A tryptophan on a loop is the most distinctive residue of this site on a bacterial hydrogenase maturation protease. Beside it lie helices bearing alanines, leucines, an isoleucine and a few polar and acidic side chains.

The target sequence was: MSPPTPTLVIGIGHEWRGDDAAALLVARHLREQDCPQVLVREMSGNAADLLNTWQEAAAVMVVDAIHGPAAPGTIYRFDAQSEPLPADLFPACSTHAWGVAEAVALGRILQCLPPTLIIYGIVGQNFGLGTGLSPPVAPAIPEVAQRILKEIEYLKR

The starting design, a 93-residue minibinder, was: DLEEAYEEILESFREDKEYVTKVVKIFYIRRLRRIDEEAKEAAKDNDDKEEAEEEAEEEKEEAEENYKKLLEFAERVFSRRFRKALEELLEAQ

Predicted starting complex, target first:
């Protein structure tokens, strides 16, 4: 009777800070697909806004640029319902400092995480103001977008 | 016993609220510390010291606003949970 609720995809970033734009570009790539089963949001990523945005959604996928030891452009996937986010990948990951990791931790404590919450992390190289997207990060954008579409198809089945 | 069940709900709510309030405060303190650390690192170039201090002040203002928003969010969750628990208690009558 009710139509299926779209999957909420949130791209977190800052457009003019180098690789911090990567997740925004993933979100825009998905928006260009014009999929009715996908609702796309671009956000700066502070924890309160994330919690408010996803609190009543059934399925949420978040894309965020992270700092890590892996090569730039490496893609991580975490199922936030089944595992804590690795501290070594998110300890000072905050190009937003007060964002995804804190929102997940608090949402778990408050028992208000969405039933499906997937975090895709893209390892960035350069986050400087006025820099463009790093070459090794660029291929991750369409790749993450395609992984998200596949995951959404799996959730529908 | 209705009175006893009600008191247990109240005590649980108070304990959860105190715990969450402490967690949110810890996040806030950690964020302030990181802002100071980043400002110190940026200021190692003498040319950028004043700009780094201005950026840090803006980030602290955002951190305080986010801190208040998180407390408000938690309060809404607790109010909803308390109301639901009370409704369930009354329906069991």
């Amino acid at each position: 009777m009710s139509p299926p609720t779209p999957t909420l995809v949130i791209g977190i970033g800052h457009e003019w800070r180098g690789d911090d734009a990567a997740a925004l570009l993933v979100a825009r790539h998905l928006r260009e697909q014009d999929c009715p089963q996908v609702l796309v949001r671009e956000m700066s990523g502070n924890a309160a806004d994330l919690l408010n945005t996803w609190q009543e959604a059934a399925a949420v996928m978040v894309v965020d640029a992270i700092h890590g030891p892996a090569a730039p452009g490496t893609i991580y996937r975490f199922d936030a319902q089944s595992e804590p986010l690795p501290a070594d990948l998110f300890p000072a990951c905050s190009t937003h400092a007060w964002g995804v990791a804190e929102a997940v931790a608090l949402g778990r404590i408050l028992q208000c995480l969405p039933p499906t919450l997937i975090i895709y992390g893209i390892v960035g190289q350069n986050f400087g103001l006025g820099t463009g997207l790093s070459p090794p990060v660029a291929p991750a954008i369409p790749e993450v977008a395609q992984r998200i579409l596949k995951e959404i198809e799996y959730l529908k089945r | 016993d209705l009175e006893e069940a009600y008191e247990e709900i109240l005590e649980s709510f108070r304990e959860d609220k105190e715990y969450v309030t402490k967690v949110v405060k810890i996040f806030y303190i950690r964020r302030l510390r990181r802002i100071d650390e980043e400002a110190k690192e940026a200021a190692k170039d003498n040319d950028d010291k004043e700009e780094a201090e201005e950026e840090a002040e803006e980030e602290k203002e955002e951190a305080e606003e986010n801190y208040k928003k998180l407390l408000e969010f938690a309060e809404r969750v607790f109010s909803r949970r308390f109301r639901k628990a009370l409704e369930e208690l009354l329906e069991a009558q």

Every complex described here was modeled, and every binding outcome was predicted from those models rather than measured.

Two binder helices faced the site. On the first, Y19, V20, V23 and V24 covered the target's L106, I109 and L110, while F27, R31 and R34 gathered around its A97, W98 and E102. On the second, N66, K69 and L70 lay by the target's A48, F73 and R76 reached its N52, and F73, A74 and F78 met its L110. Each design was made by mutating the best binder so far, called the parent, and was compared with it.

The first design changed F to Y at position 27, where the phenylalanine had rested against the target's W98 and E102. Predicted affinity decreased. The variant could not be placed on the target with confidence, so its contacts were unknown. One possibility was that a hydroxyl fixed at the tip of a rigid ring found neither room nor a partner.

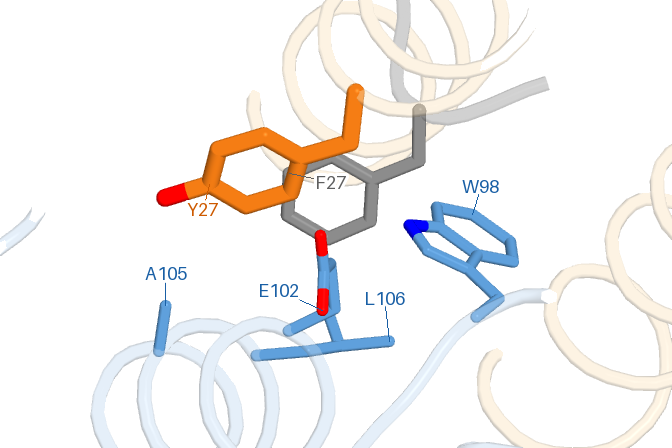
F to Y at binder position 27, with the old side chain in gray, the new one in orange, and target W98, E102, A105 and L106 in blue. In every panel, a dashed line is a polar contact in that particular model; the description keeps to bonds found in a majority of the models.

F to L at position 27 was next combined with N to H at position 66. Like F27, the asparagine had touched target W98; it had also met the target's N46 and hydrogen-bonded to its A48 backbone. The pair was predicted to be strongly deleterious, and no reliable pose emerged. Leucine may have lacked reach, or histidine may have been too bulky.

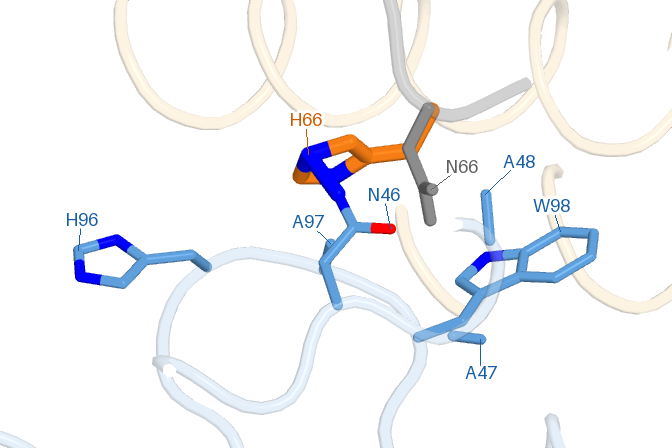
N to H at binder position 66, among target N46, A48, H96 and W98.

Another design joined F to I at position 27, beside target W98, with K to R at position 69, where the lysine had lain on target A48 and formed a salt bridge with target D49. It was far inferior by the score, and its binding geometry was uncertain. Arginine preserved the charge, which cast suspicion on the short, branched isoleucine, although neither mutation was tested alone.

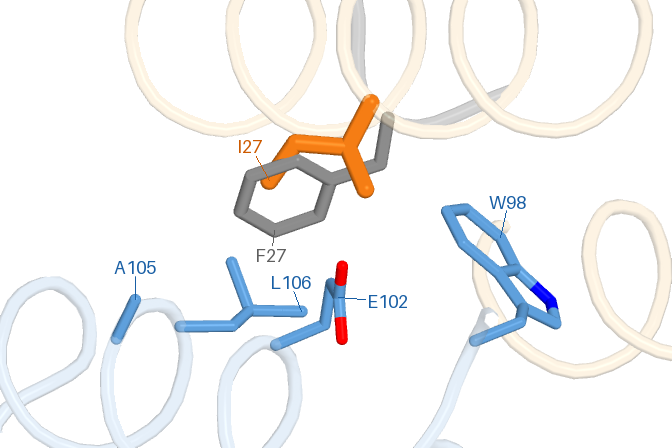
F to I at binder position 27, laid onto the parent's pose near target W98, E102, A105 and L106.

F to A at position 27 came with Y to L at position 28. The first ring had pressed against target W98, whereas the second had only grazed it. The predicted effect was strongly negative. Modeling gave no dependable complex, but removing two adjacent rings plausibly left the tryptophan with too little cover.

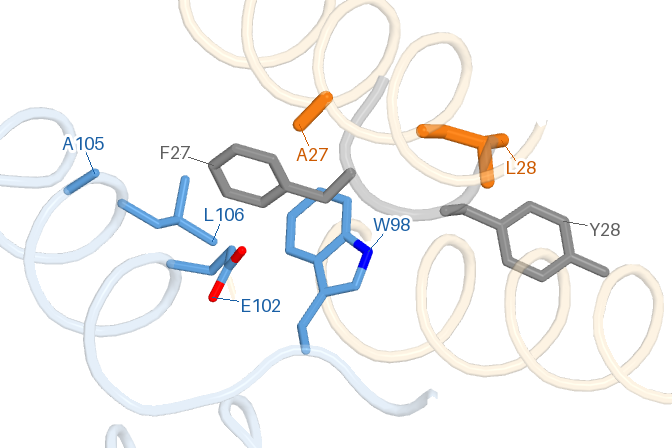
F to A at binder position 27 and Y to L at position 28, with target W98, E102, A105 and L106.

On the second helix, F to W at position 78 enlarged a side chain that had contacted target L110. The mutation was predicted to be deleterious. With no trustworthy pose to inspect, the likeliest reading was that the larger indole fitted poorly beside that leucine.

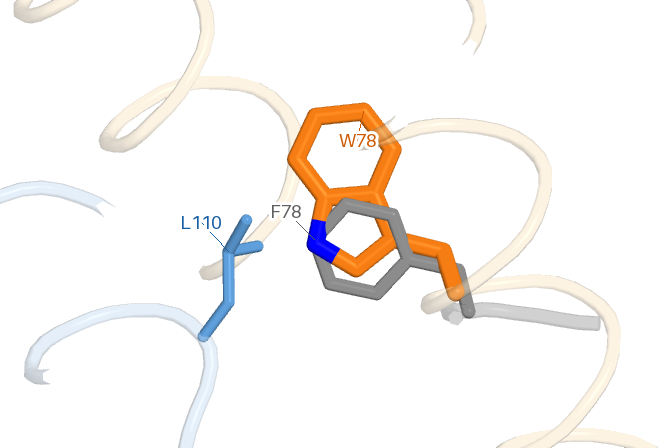
F to W at binder position 78, next to target L110.

Two arginines were then replaced, R to K at position 31 and R to K at position 34. R31 had leaned on the target's A97 and W98, and R34 had made a hydrogen bond to its A97 backbone and a salt bridge to its E102. Predicted affinity decreased, and the binder's placement became doubtful. Lysine keeps the charge but lacks arginine's flat guanidinium group, so shape or hydrogen bonding probably mattered at one or both positions.

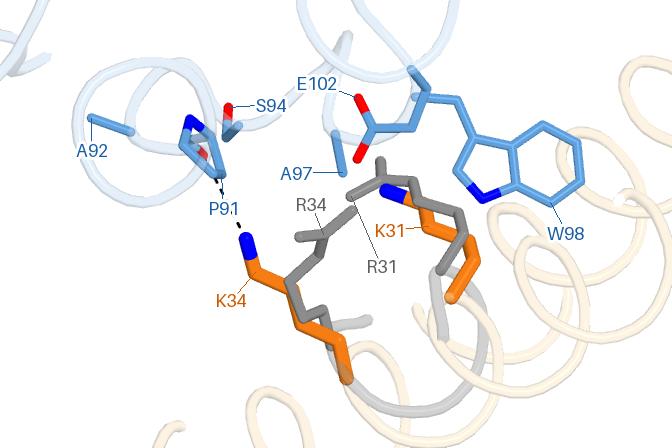
R to K at binder positions 31 and 34, near target S94, A97, W98 and E102.

D to R at position 16 reversed the charge of a first-helix residue that had made no lasting contact with the target. The predicted effect was positive, and this design became the parent. The arginine just brushed target Q111, and elsewhere binder Y67 settled against target W98. A longer side chain may have helped by reaching the rim of the site, though so light a touch hardly explained the gain.

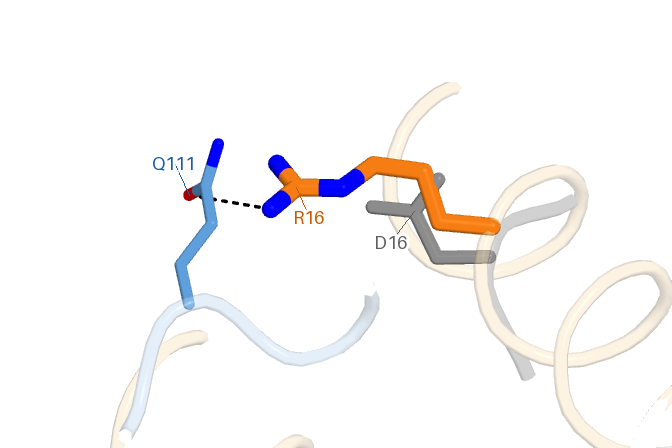
D to R at binder position 16, beside target Q111.

The new parent received F to L at position 27 and V to F at position 77. F27 had adjoined the target's W98 and E102, while V77 had scarcely reached its L110. Predicted affinity decreased sharply, leaving no credible pose. Both designs containing L27 had now fared badly, which suggested a loss of packing there, but crowding by the added ring could also have contributed.

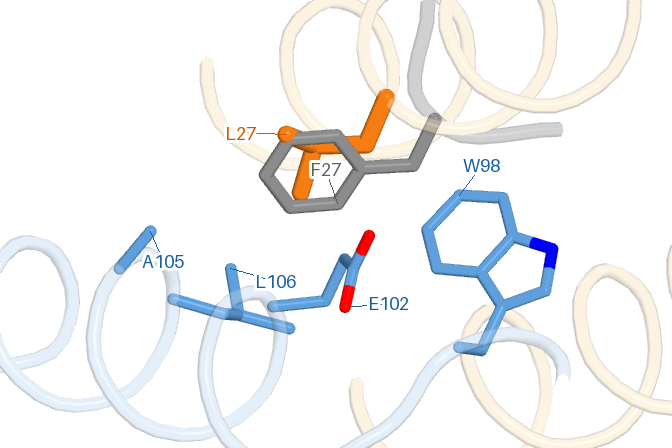
F to L at binder position 27, facing target W98, E102, A105 and L106.

A to W at position 74 put the largest side chain where a methyl group had met target L110. This design was far inferior by the score and could not be positioned reliably. An alanine already in contact implies a close approach between the proteins, so the indole probably had nowhere to go.

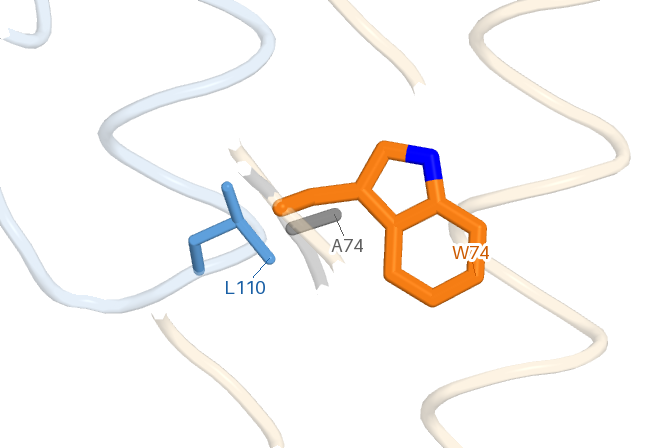
A to W at binder position 74, alongside target L110.

F to A at position 27 and Y to L at position 67 altered one ring on each helix, both of which had lain against target W98. Together they were predicted to be highly deleterious. No convincing complex was obtained; thinner packing around the tryptophan was a reasonable explanation, with the share of each mutation unknown.

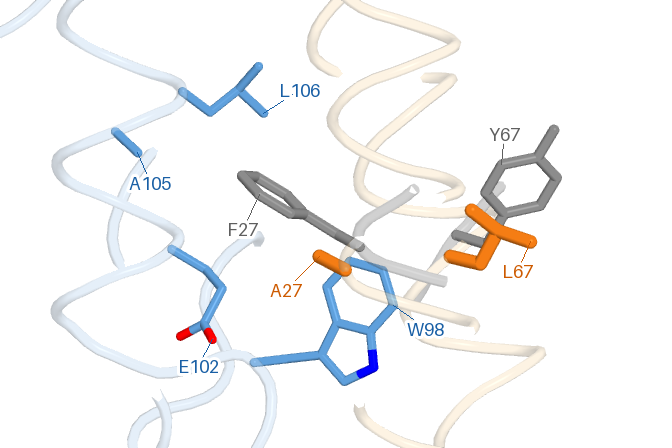
F to A at binder position 27 and Y to L at position 67, with target W98, E102, A105 and L106.

R to N at position 16 replaced the arginine that had skimmed target Q111 with a shorter, uncharged side chain. The predicted effect was negative, and R16 was kept. Like the original aspartate, asparagine made no persistent contact, suggesting that length, positive charge or both were useful here.

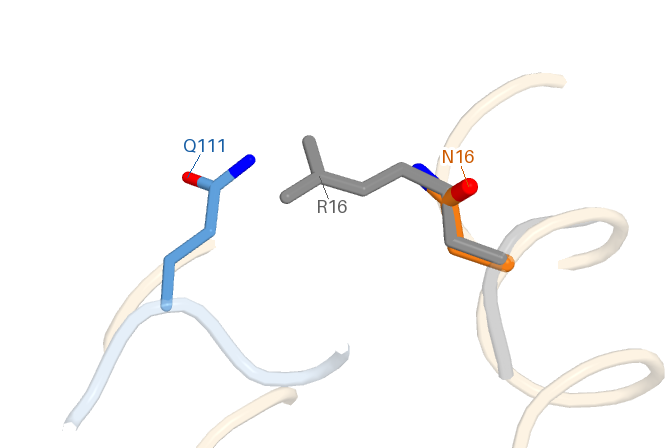
R to N at binder position 16, near target Q111.

The next design paired R to I at position 31 with N to T at position 66. In the parent, R31 had touched the target's A97 and W98 and hydrogen-bonded to its S94 backbone, while N66 had hydrogen-bonded to its N46. Predicted affinity increased greatly, and both mutations were carried forward.

I31 gave up the backbone bond but stayed against target A97 and W98, and T66 kept the bond to target N46 while adding contact with W98. Elsewhere, binder F27 reached target A105, binder R34 regained its bond to the target's A97 backbone, and the backbone of binder A63 hydrogen-bonded to target W98. The two compact, beta-branched residues may have let the helices close more snugly around the tryptophan, but neither could be credited alone.

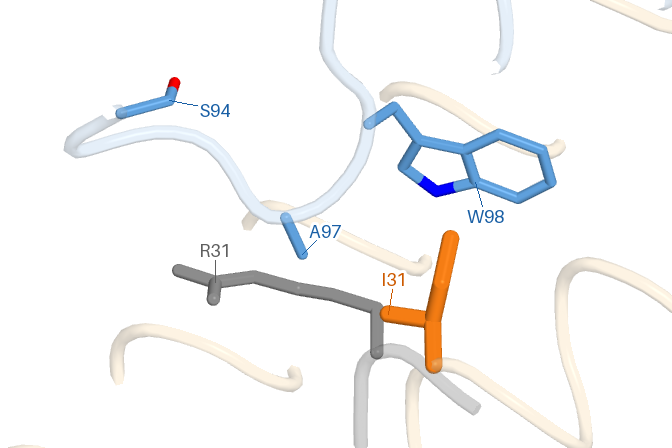
R to I at binder position 31, with target S94, A97 and W98.

Y to F at position 28 was accompanied by R to T at position 81. The tyrosine had by now been resting on target W98, and the arginine had hydrogen-bonded to the backbone of target L110 and Q111. The combination was predicted to be neutral, so the parent stayed. F28 maintained the ring contact, whereas T81 lost its hold on the target. Unless opposing effects cancelled, neither the hydroxyl nor those backbone bonds contributed much.

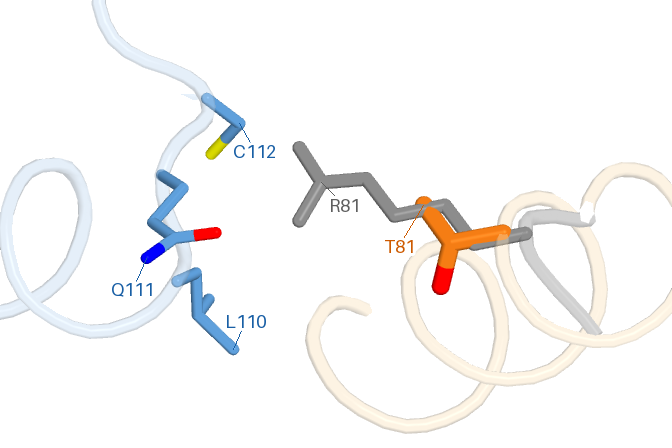
R to T at binder position 81, by target L110, Q111 and C112.

V to L at position 24 and F to L at position 78 followed. The valine had contacted the target's W98 and L106, and the phenylalanine its L110. The design was superior by the score and became the parent. Each leucine kept its predecessor's partners, and binder R16 gained a hydrogen bond to the backbone of target I109. Adding volume at one position and trimming it at the other perhaps improved the fit, although one mutation could have accounted for the whole effect.

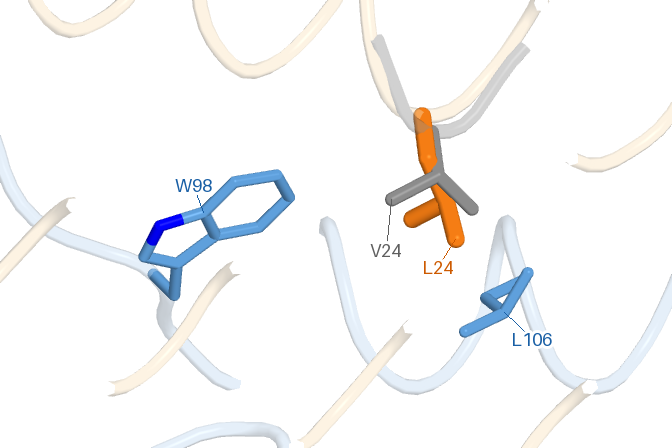
V to L at binder position 24, against target W98 and L106.

Y to E at position 19 replaced a ring that had covered target I109, while E to Q at position 57 altered a residue with no regular target partner. Predicted affinity was essentially unchanged, and neither mutation was retained. Neither new side chain engaged the target, so the tyrosine's contact appeared dispensable.

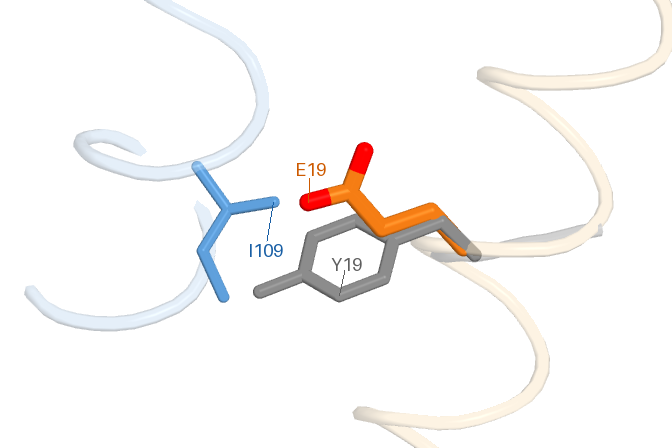
Y to E at binder position 19, near target I109.

F to R at position 27 introduced a charge where the ring had been touching the target's W98 and A105. The mutation was predicted to be neutral, and the parent kept F27. The arginine lay along target W98 and E102 and formed a salt bridge with the glutamate. Its long chain and flat end presumably supplied enough cover, with the ion pair offsetting the lost ring. The other replacements at this position had been made in earlier parents, which limited direct comparison.

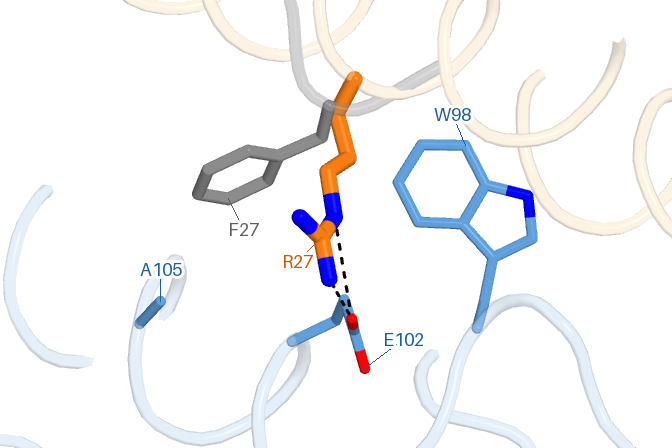
F to R at binder position 27, among target W98, E102 and A105.

E to Q at position 59 and E to D at position 62 changed two second-helix residues that had lacked stable contact with the target. The design was about level with the parent by the score and was not adopted. D62 formed a hydrogen bond to target H96, but such a bond may do little more than replace one made with water.

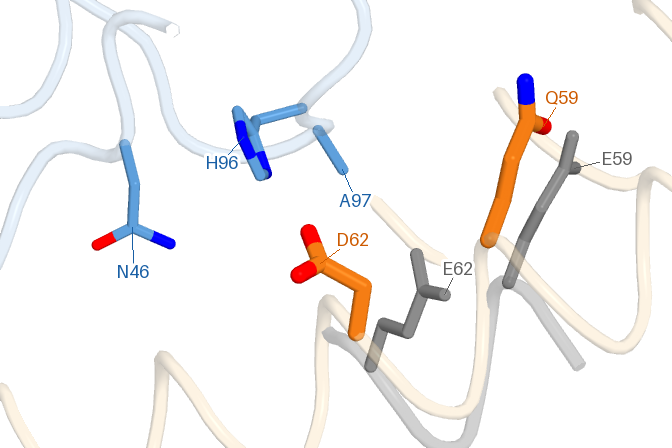
E to Q at binder position 59 and E to D at position 62, with target N46, H96 and A97.

V to A at position 23 was tested with K to Q at position 69. The valine had sat against target I109 and the lysine against target A48. The predicted effect was negligible, and the parent was retained. A23 made only glancing contact with target I109, but binder F27 now reached that residue, possibly compensating. Q69 still rested on target A48, suggesting that a positive charge was not needed there.

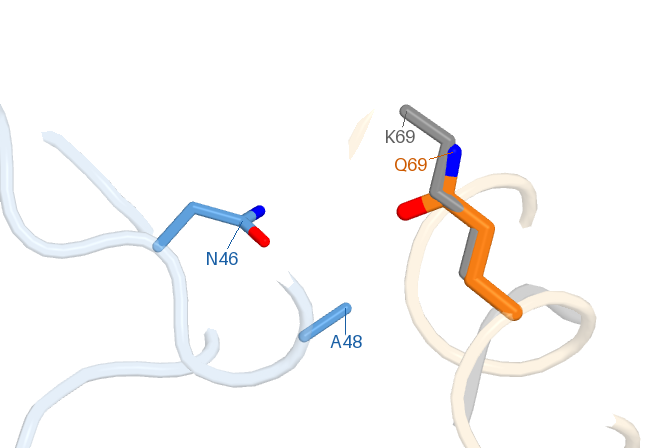
K to Q at binder position 69, beside target N46 and A48.

The best design overall carried five mutations: D to R at position 16, V to L at position 24, R to I at position 31, N to T at position 66 and F to L at position 78. It was far superior to the starting design by the score, and its interface was modeled with confidence.

Its sequence was: DLEEAYEEILESFRERKEYVTKVLKIFYIRILRRIDEEAKEAAKDNDDKEEAEEEAEEEKEEAEETYKKLLEFAERVLSRRFRKALEELLEAQ

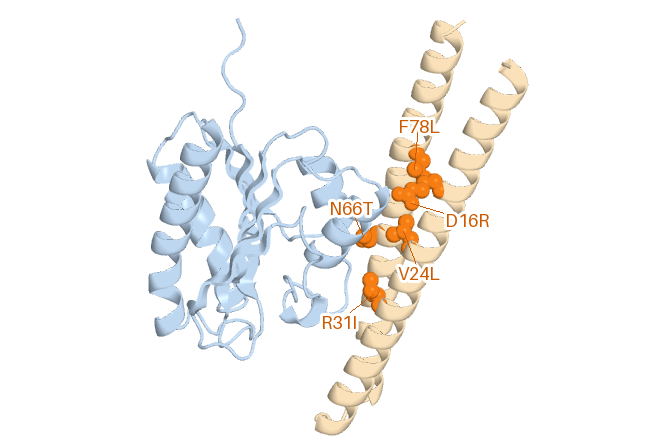
The whole final complex, with the target in pale blue, the binder in pale orange, and the side chains that differ from the start as orange spheres.

Above all, the predictions favored a close, largely nonpolar enclosure for target W98, built from binder L24, F27, Y28 and I31 on one helix and T66, Y67 and L70 on the other. Compact, branched residues at positions 31 and 66 were favored as a pair, with threonine also bonding to target N46. Position 27 appeared to need reach, supplied by phenylalanine or by an arginine paired with target E102. Around target L110, the favored design used hydrophobic V20, F73, a small A74 and a medium-sized L78, the last introduced together with L24. At the rim, arginine was preferred to aspartate or asparagine at binder position 16.

The predictions disfavored tryptophan at binder positions 74 and 78, tyrosine at 27, lysines at 31 and 34 together, and every combination that put leucine, isoleucine or alanine at 27. Designs that lost peripheral contacts at positions 19 or 81, or added one at 62, showed little change in predicted affinity. What the models seemed to reward most was side chains of suitable size and shape around the target's W98 and its neighboring leucines.